Mutating a nanobody against a Bacteroidales nucleotidyltransferase family protein

A lysine on one of the target's helices stood out at this binding site, hydrogen-bonded to the backbone of a nanobody's CDR3 loop. The target, a nucleotidyltransferase family protein from Bacteroidales, also offered hydrophobic helical side chains and an asparagine-rich loop. Every structure and binding outcome described here came from computational prediction, not measurement.

Target sequence: MEQALINKLRTFFALQPVEKAWVFGSYLRGEESKESDINILVRFDKNANINYFKYIGIVNVLRSLLHKEIDLVEEG

Starting nanobody: QVQLQESGGGLVQAGGSLRLSCVASGRSISNDEDVWFRQAPGKERKFVAAIRRSVTLYAESVKGRFTISRDNAKNTVHLQMNSLKPEDTAVYYCHSSGFYSNDDYWGKGTQVTVSS

In silico complex, binder last:
């Protein structure tokens, strides 16, 4: 798991109403390929009311920022 | 009525600079996440830079050349673009979204064209 990737994710989620985010799957285990999705579990702040369009916007920025397909999953 | 209006685009020689502005009316953007995107012809819209409060984030392709900032008194977000390259040619869009709400707004875009 690359430190530059971790830093980008940390900075991005500091811009969002996110309490905590985790990377899991192949990126956690260091088994990623260039074609692997990045799997992210997210816990939004309790005051956040995230609708579908805002959720898609988050995914689109991450995809553009990281140049990878993103699988963003909300905890619960 | 809420509106975002971009300005400051135009034609510039490679190596030059432009400063884009996005003025919001009808609401305050002081607590928003404000983002600049760009879209080159035939390409998808791509992230350029984001700001909220003191946190900034840049696409790797513009880091060190572009600076995003916000003037809350004027309800305006800026993008200072230095060392412009032909590949920076695109329509630049301003986007603002509420931090704890689902409000989101897009500007209509401003054309930036960088000639070699």

Residues are numbered sequentially along each chain, not by an antibody convention. Each mutant was made from the running best, initially the starting nanobody, and compared with it.

The binder with Y100N was predicted to underperform the running best by a wide margin. In CDR3, Tyr100 had rested against the target's Pro17, Asp45, Asn47 and Ala48 and hydrogen-bonded to Asp45. The mutant could not be placed reliably. Asparagine is polar too, but perhaps could not cover these loop residues as a ring did.

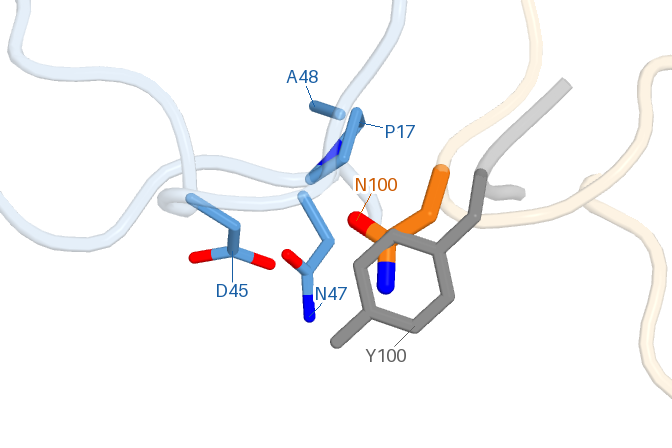
Y100N, with the old side chain in gray, the new one in orange, and target residues Pro17, Asp45, Asn47 and Ala48 in blue. Only one of the repeated predictions is pictured each time, with dashes for its possible hydrogen bonds; only those that persist from model to model count as bonds in the text.

With L57S, the binder was expected to bind the target far less avidly. Leu57 of CDR2 had nestled among the target's helical Thr11, Phe12, Leu15 and Leu65. No dependable pose emerged with serine, which was probably too small and polar for this largely hydrophobic patch.

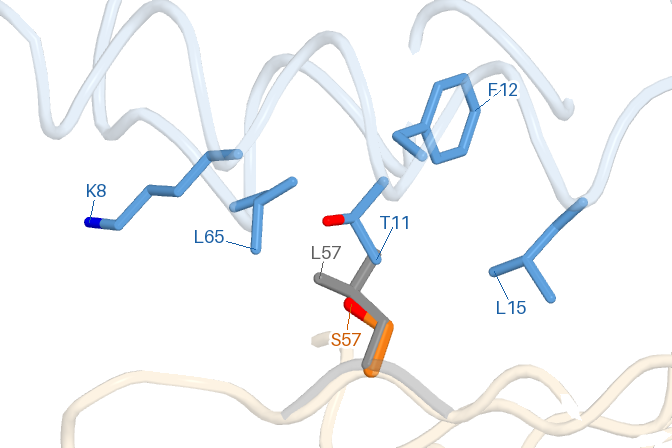
L57S laid onto the earlier design's pose, with target residues Lys8, Thr11, Phe12, Leu15 and Leu65.

In the modelled complex, the Y100H variant bound about as favorably as the running best. Histidine kept the hydrogen bond to the target's Asp45 and the packing against Asn47 and Ala48, lost Pro17, and added a backbone-to-backbone hydrogen bond with Asn49. A ring bearing a polar group could apparently stand in for tyrosine, but with no gain, Tyr100 stayed.

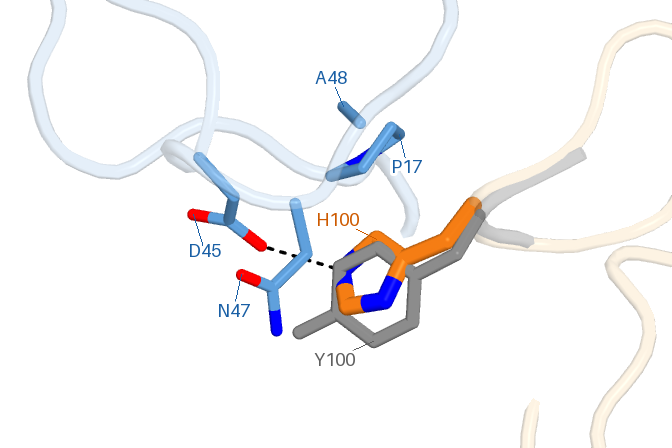
Y100H beside target residues Pro17, Asp45, Asn47 and Ala48.

G98R, set against the running best, was computed to be far weaker. The backbone of Gly98 in CDR3 had hydrogen-bonded to the target's Lys54, and the mutant's placement was uncertain. Glycine permits backbone shapes that other residues resist, so arginine may have distorted the loop, or its positive charge may have repelled the lysine.

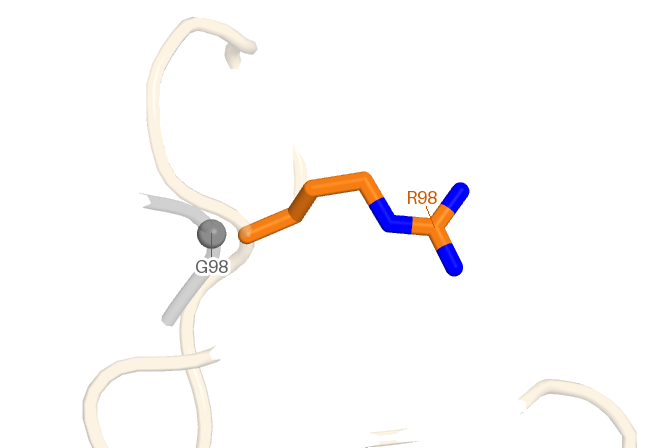
G98R, with no target residue close enough to be drawn.

The R52S variant bound the target much worse, by prediction. Arg52 of CDR2 had only grazed the target's Leu15, yet the mutant had no convincing pose. So light a contact does not explain the loss, though arginine may have supported the binder's own loops.

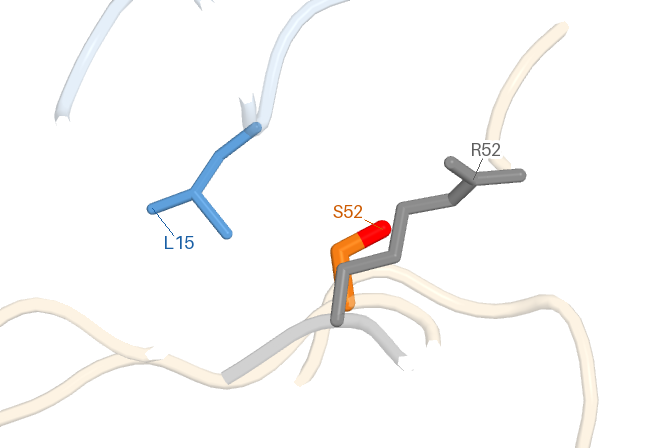
R52S beside target residue Leu15.

The Y58Q variant was predicted to bind less strongly. Tyr58 of CDR2 had made only marginal contact with the target's Leu65, and the glutamine mutant's contacts could not be assigned with confidence. The ring might have helped to position the neighboring Leu57 of the binder.

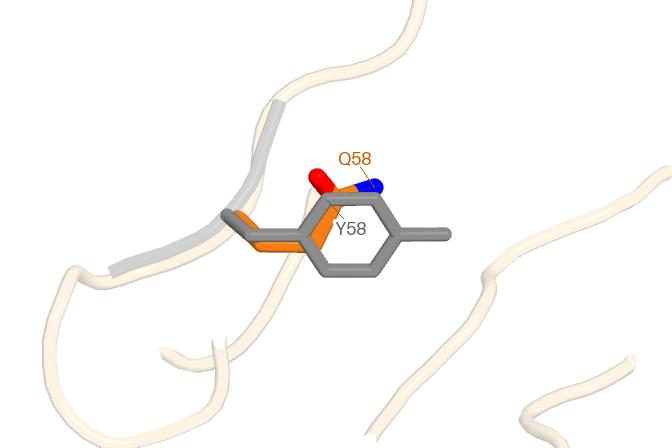
Y58Q, with no target residue near enough to appear.

The binder with F99W fell far short of the running best in predicted binding. Phe99 of CDR3 had lain against the target's Gln16 and Pro17 while its backbone hydrogen-bonded to Lys54. Tryptophan gave no trustworthy arrangement of the complex. Although also aromatic, its larger ring system may have been unable to fit without displacing that backbone.

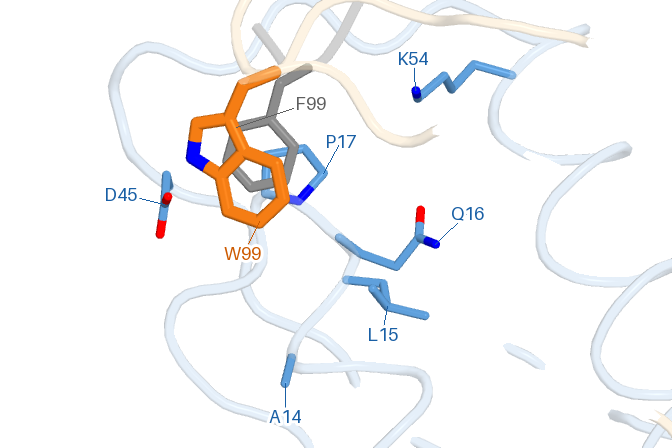
F99W among target residues Ala14, Leu15, Gln16, Pro17, Asp45 and Lys54.

With I51N, modelling suggested far less avid binding. Ile51 of CDR2 had merely brushed the target's Leu15, and the mutant's position on the target was unresolved. An isoleucine here commonly faces into a nanobody's core, so a polar replacement may have unsettled the base of the loop.

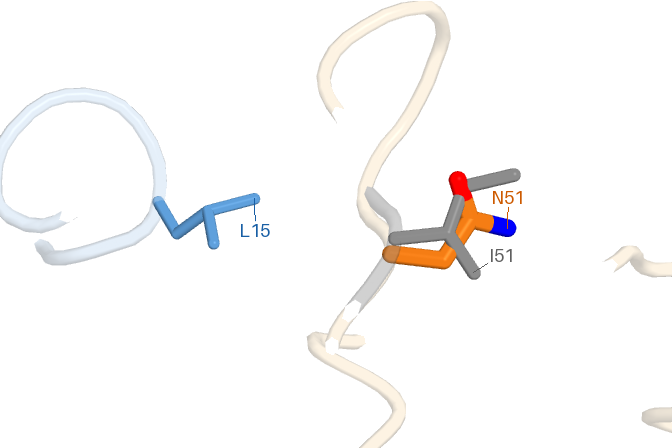
I51N beside target residue Leu15.

In the computed complex, the E33S variant bound more favorably than the running best. Glu33 of CDR1 had hydrogen-bonded to the target's Gln16, whereas serine bonded to the backbone of Leu15. A short, neutral side chain may have suited this spot better than a carboxylate, which is costly to withdraw from water. Elsewhere, the binder's Tyr100 lost its hydrogen bond to the target's Asp45 and gained a backbone-to-backbone one with Asn49. E33S was carried forward.

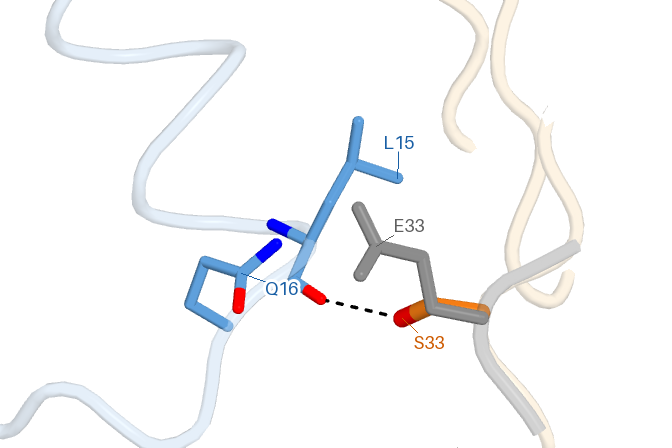
E33S beside target residues Leu15 and Gln16.

Y100F, against the new running best, was predicted to be far weaker. Phenylalanine kept the packing against the target's Pro17, Asp45, Asn47 and Ala48, along with the backbone bond to Asn49, so the contacts do not explain the drop. Only the hydroxyl was removed, suggesting that polarity mattered here even without a steady hydrogen bond to Asp45.

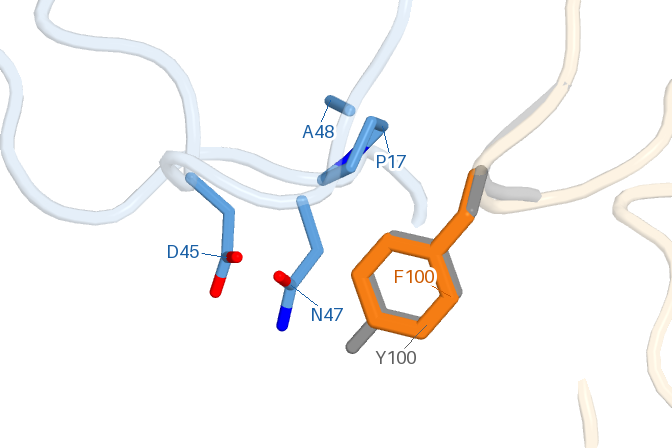
Y100F with target residues Pro17, Asp45, Asn47 and Ala48.

The Y100I variant bound the target much worse, according to the prediction. Where tyrosine had lain along the target's loops, isoleucine left the binding arrangement in doubt. Branched and nonpolar, it offered neither the flat ring nor the polar group that tyrosine and histidine share.

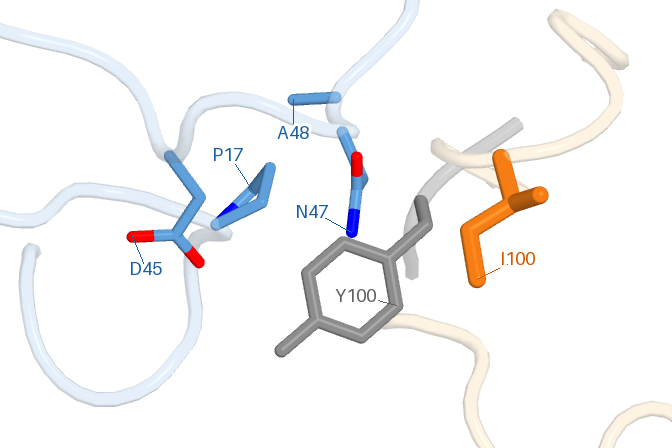
Y100I near target residues Pro17, Asp45, Asn47 and Ala48.

The Y100T variant was expected to bind less strongly. Threonine retained the packing against the target's Asn47 and Ala48 and the backbone bond to Asn49, but no longer reached Pro17 or Asp45. Taken together, the mutants at this position suggested a need for both a ring and polarity, since neither sufficed alone.

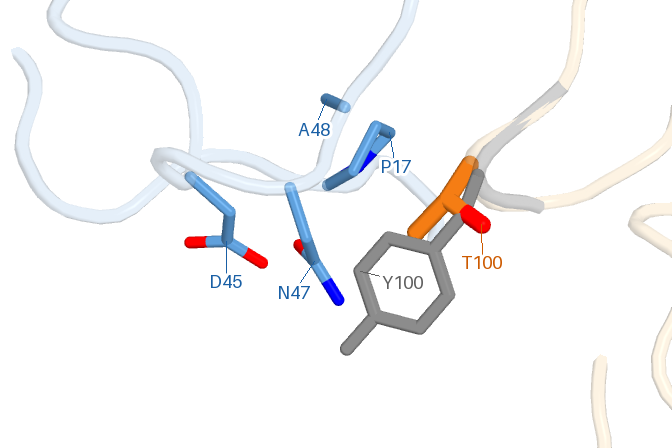
Y100T alongside target residues Pro17, Asp45, Asn47 and Ala48.

The binder with D104S was predicted to outbind the running best. Neither Asp104 in CDR3 nor its replacement touched the target consistently, so direct contacts do not account for the gain. Removing a negative charge might have altered the loop's preferred shape or its longer-range electrostatics. D104S joined E33S in the running best.

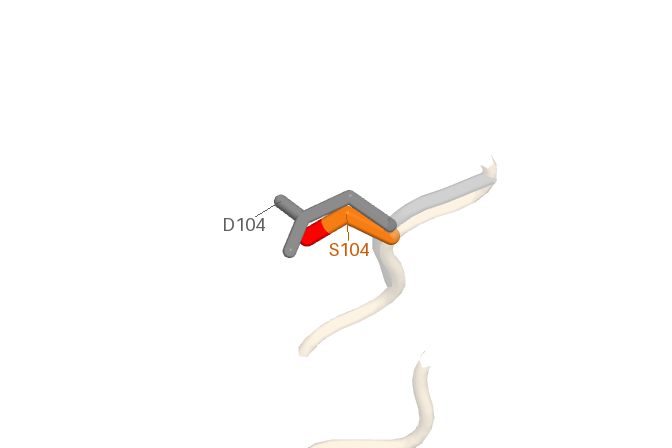
D104S, with no target residue close enough to be shown.

With V55Y, the binder was modelled as binding far less avidly. In the running best, Val55 of CDR2 sat against the target's Leu15, and tyrosine touched Ala14 as well. Wider contact need not mean a better fit: the bulky ring may have crowded a helix surface that the compact valine suited.

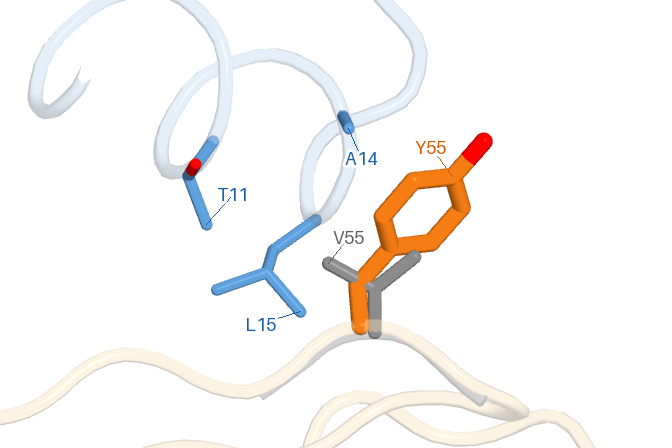
V55Y beside target residues Thr11, Ala14 and Leu15.

In models of the complex, the L57Y variant bound far less favorably than the running best. Leucine's packing against the target's Thr11, Phe12, Leu15 and Leu65 gave way to an uncertain pose. With both the smaller serine and the larger tyrosine faring badly, this patch seemed to prefer a medium-sized nonpolar side chain.

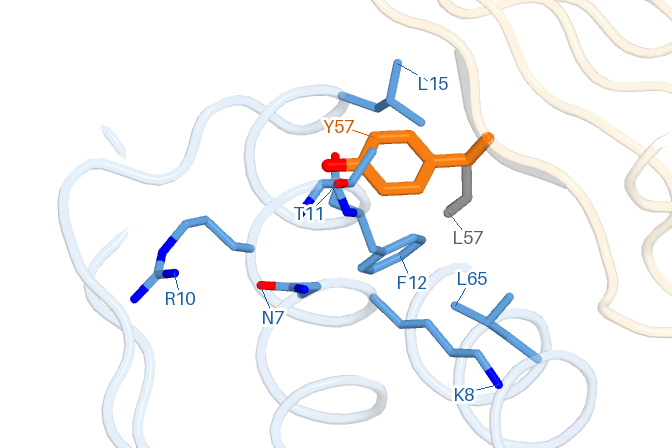
L57Y laid onto the earlier design's pose, with target residues including Thr11, Phe12, Leu15 and Leu65.

D34M and the running best were computed to be roughly equivalent. Position 34 in CDR1 made no lasting contact with the target as either aspartate or methionine, which may be why exchanging a charge for a hydrophobic chain mattered little. Asp34 was retained.

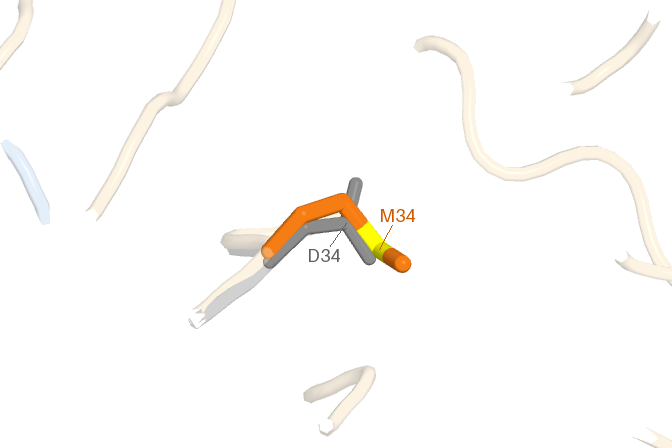
D34M, with no target residue near enough to be drawn.

The S54T variant bound the target about equally, by prediction. Neither serine nor threonine at this CDR2 position engaged the target steadily, and the mutation kept the hydroxyl while adding only a methyl group. It was not carried forward.

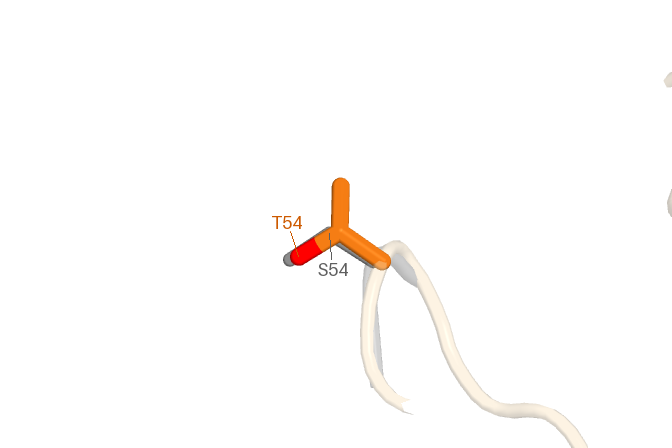
S54T, with no target residue close enough to appear.

The best design overall carried E33S and D104S. It was predicted to bind far better than the starting nanobody, although its modelled interface was only moderately certain.

Final nanobody: QVQLQESGGGLVQAGGSLRLSCVASGRSISNDSDVWFRQAPGKERKFVAAIRRSVTLYAESVKGRFTISRDNAKNTVHLQMNSLKPEDTAVYYCHSSGFYSNDSYWGKGTQVTVSS

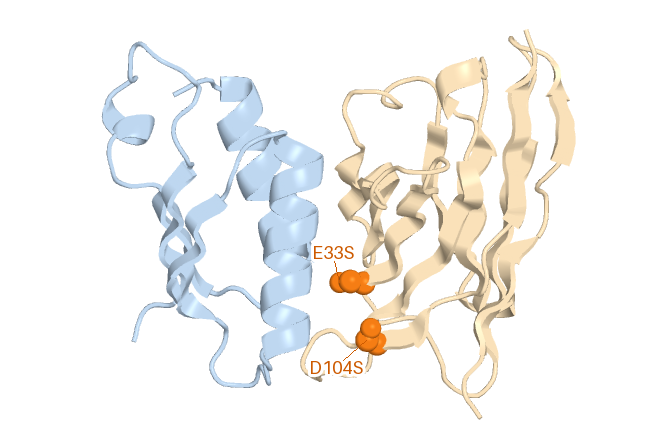
The whole final complex, with the target in pale blue, the binder in pale orange, and the side chains changed by E33S and D104S as orange spheres.

Against this target, the predictions favored closely fitted hydrophobic side chains on the helices. The binder's Leu57 covered the patch formed by Thr11, Phe12, Leu15 and Leu65, and its compact Val55 met the target's Leu15. From the framework, Phe37 and Phe47 lay against the target's Val61, with Phe47 also reaching Leu65. The binder's Glu60 and Glu44 formed salt bridges with the target's Lys8 and Arg63, respectively, though none of these framework positions was tested by mutation.

In CDR3, the predictions favored glycine at 98, phenylalanine at 99, and a polar aromatic residue, tyrosine or histidine, at 100. The backbones of Gly98, Phe99 and Ser101 held the target's Lys54, while the binder's untested Asn102 hydrogen-bonded to the target's Asn49 and Asn51. Serine was preferred to an acidic residue at binder position 33, where it reached the target's backbone, and at 104, for less clear reasons.

The changes to avoid, by these predictions, were larger rings at binder positions 55, 57 and 99, a small polar residue at 57, arginine at 98, and loss of either the ring or the polarity at 100. Ile51, Arg52 and Tyr58 of CDR2 were also better kept than exchanged for the replacements tried, even though they scarcely met the target.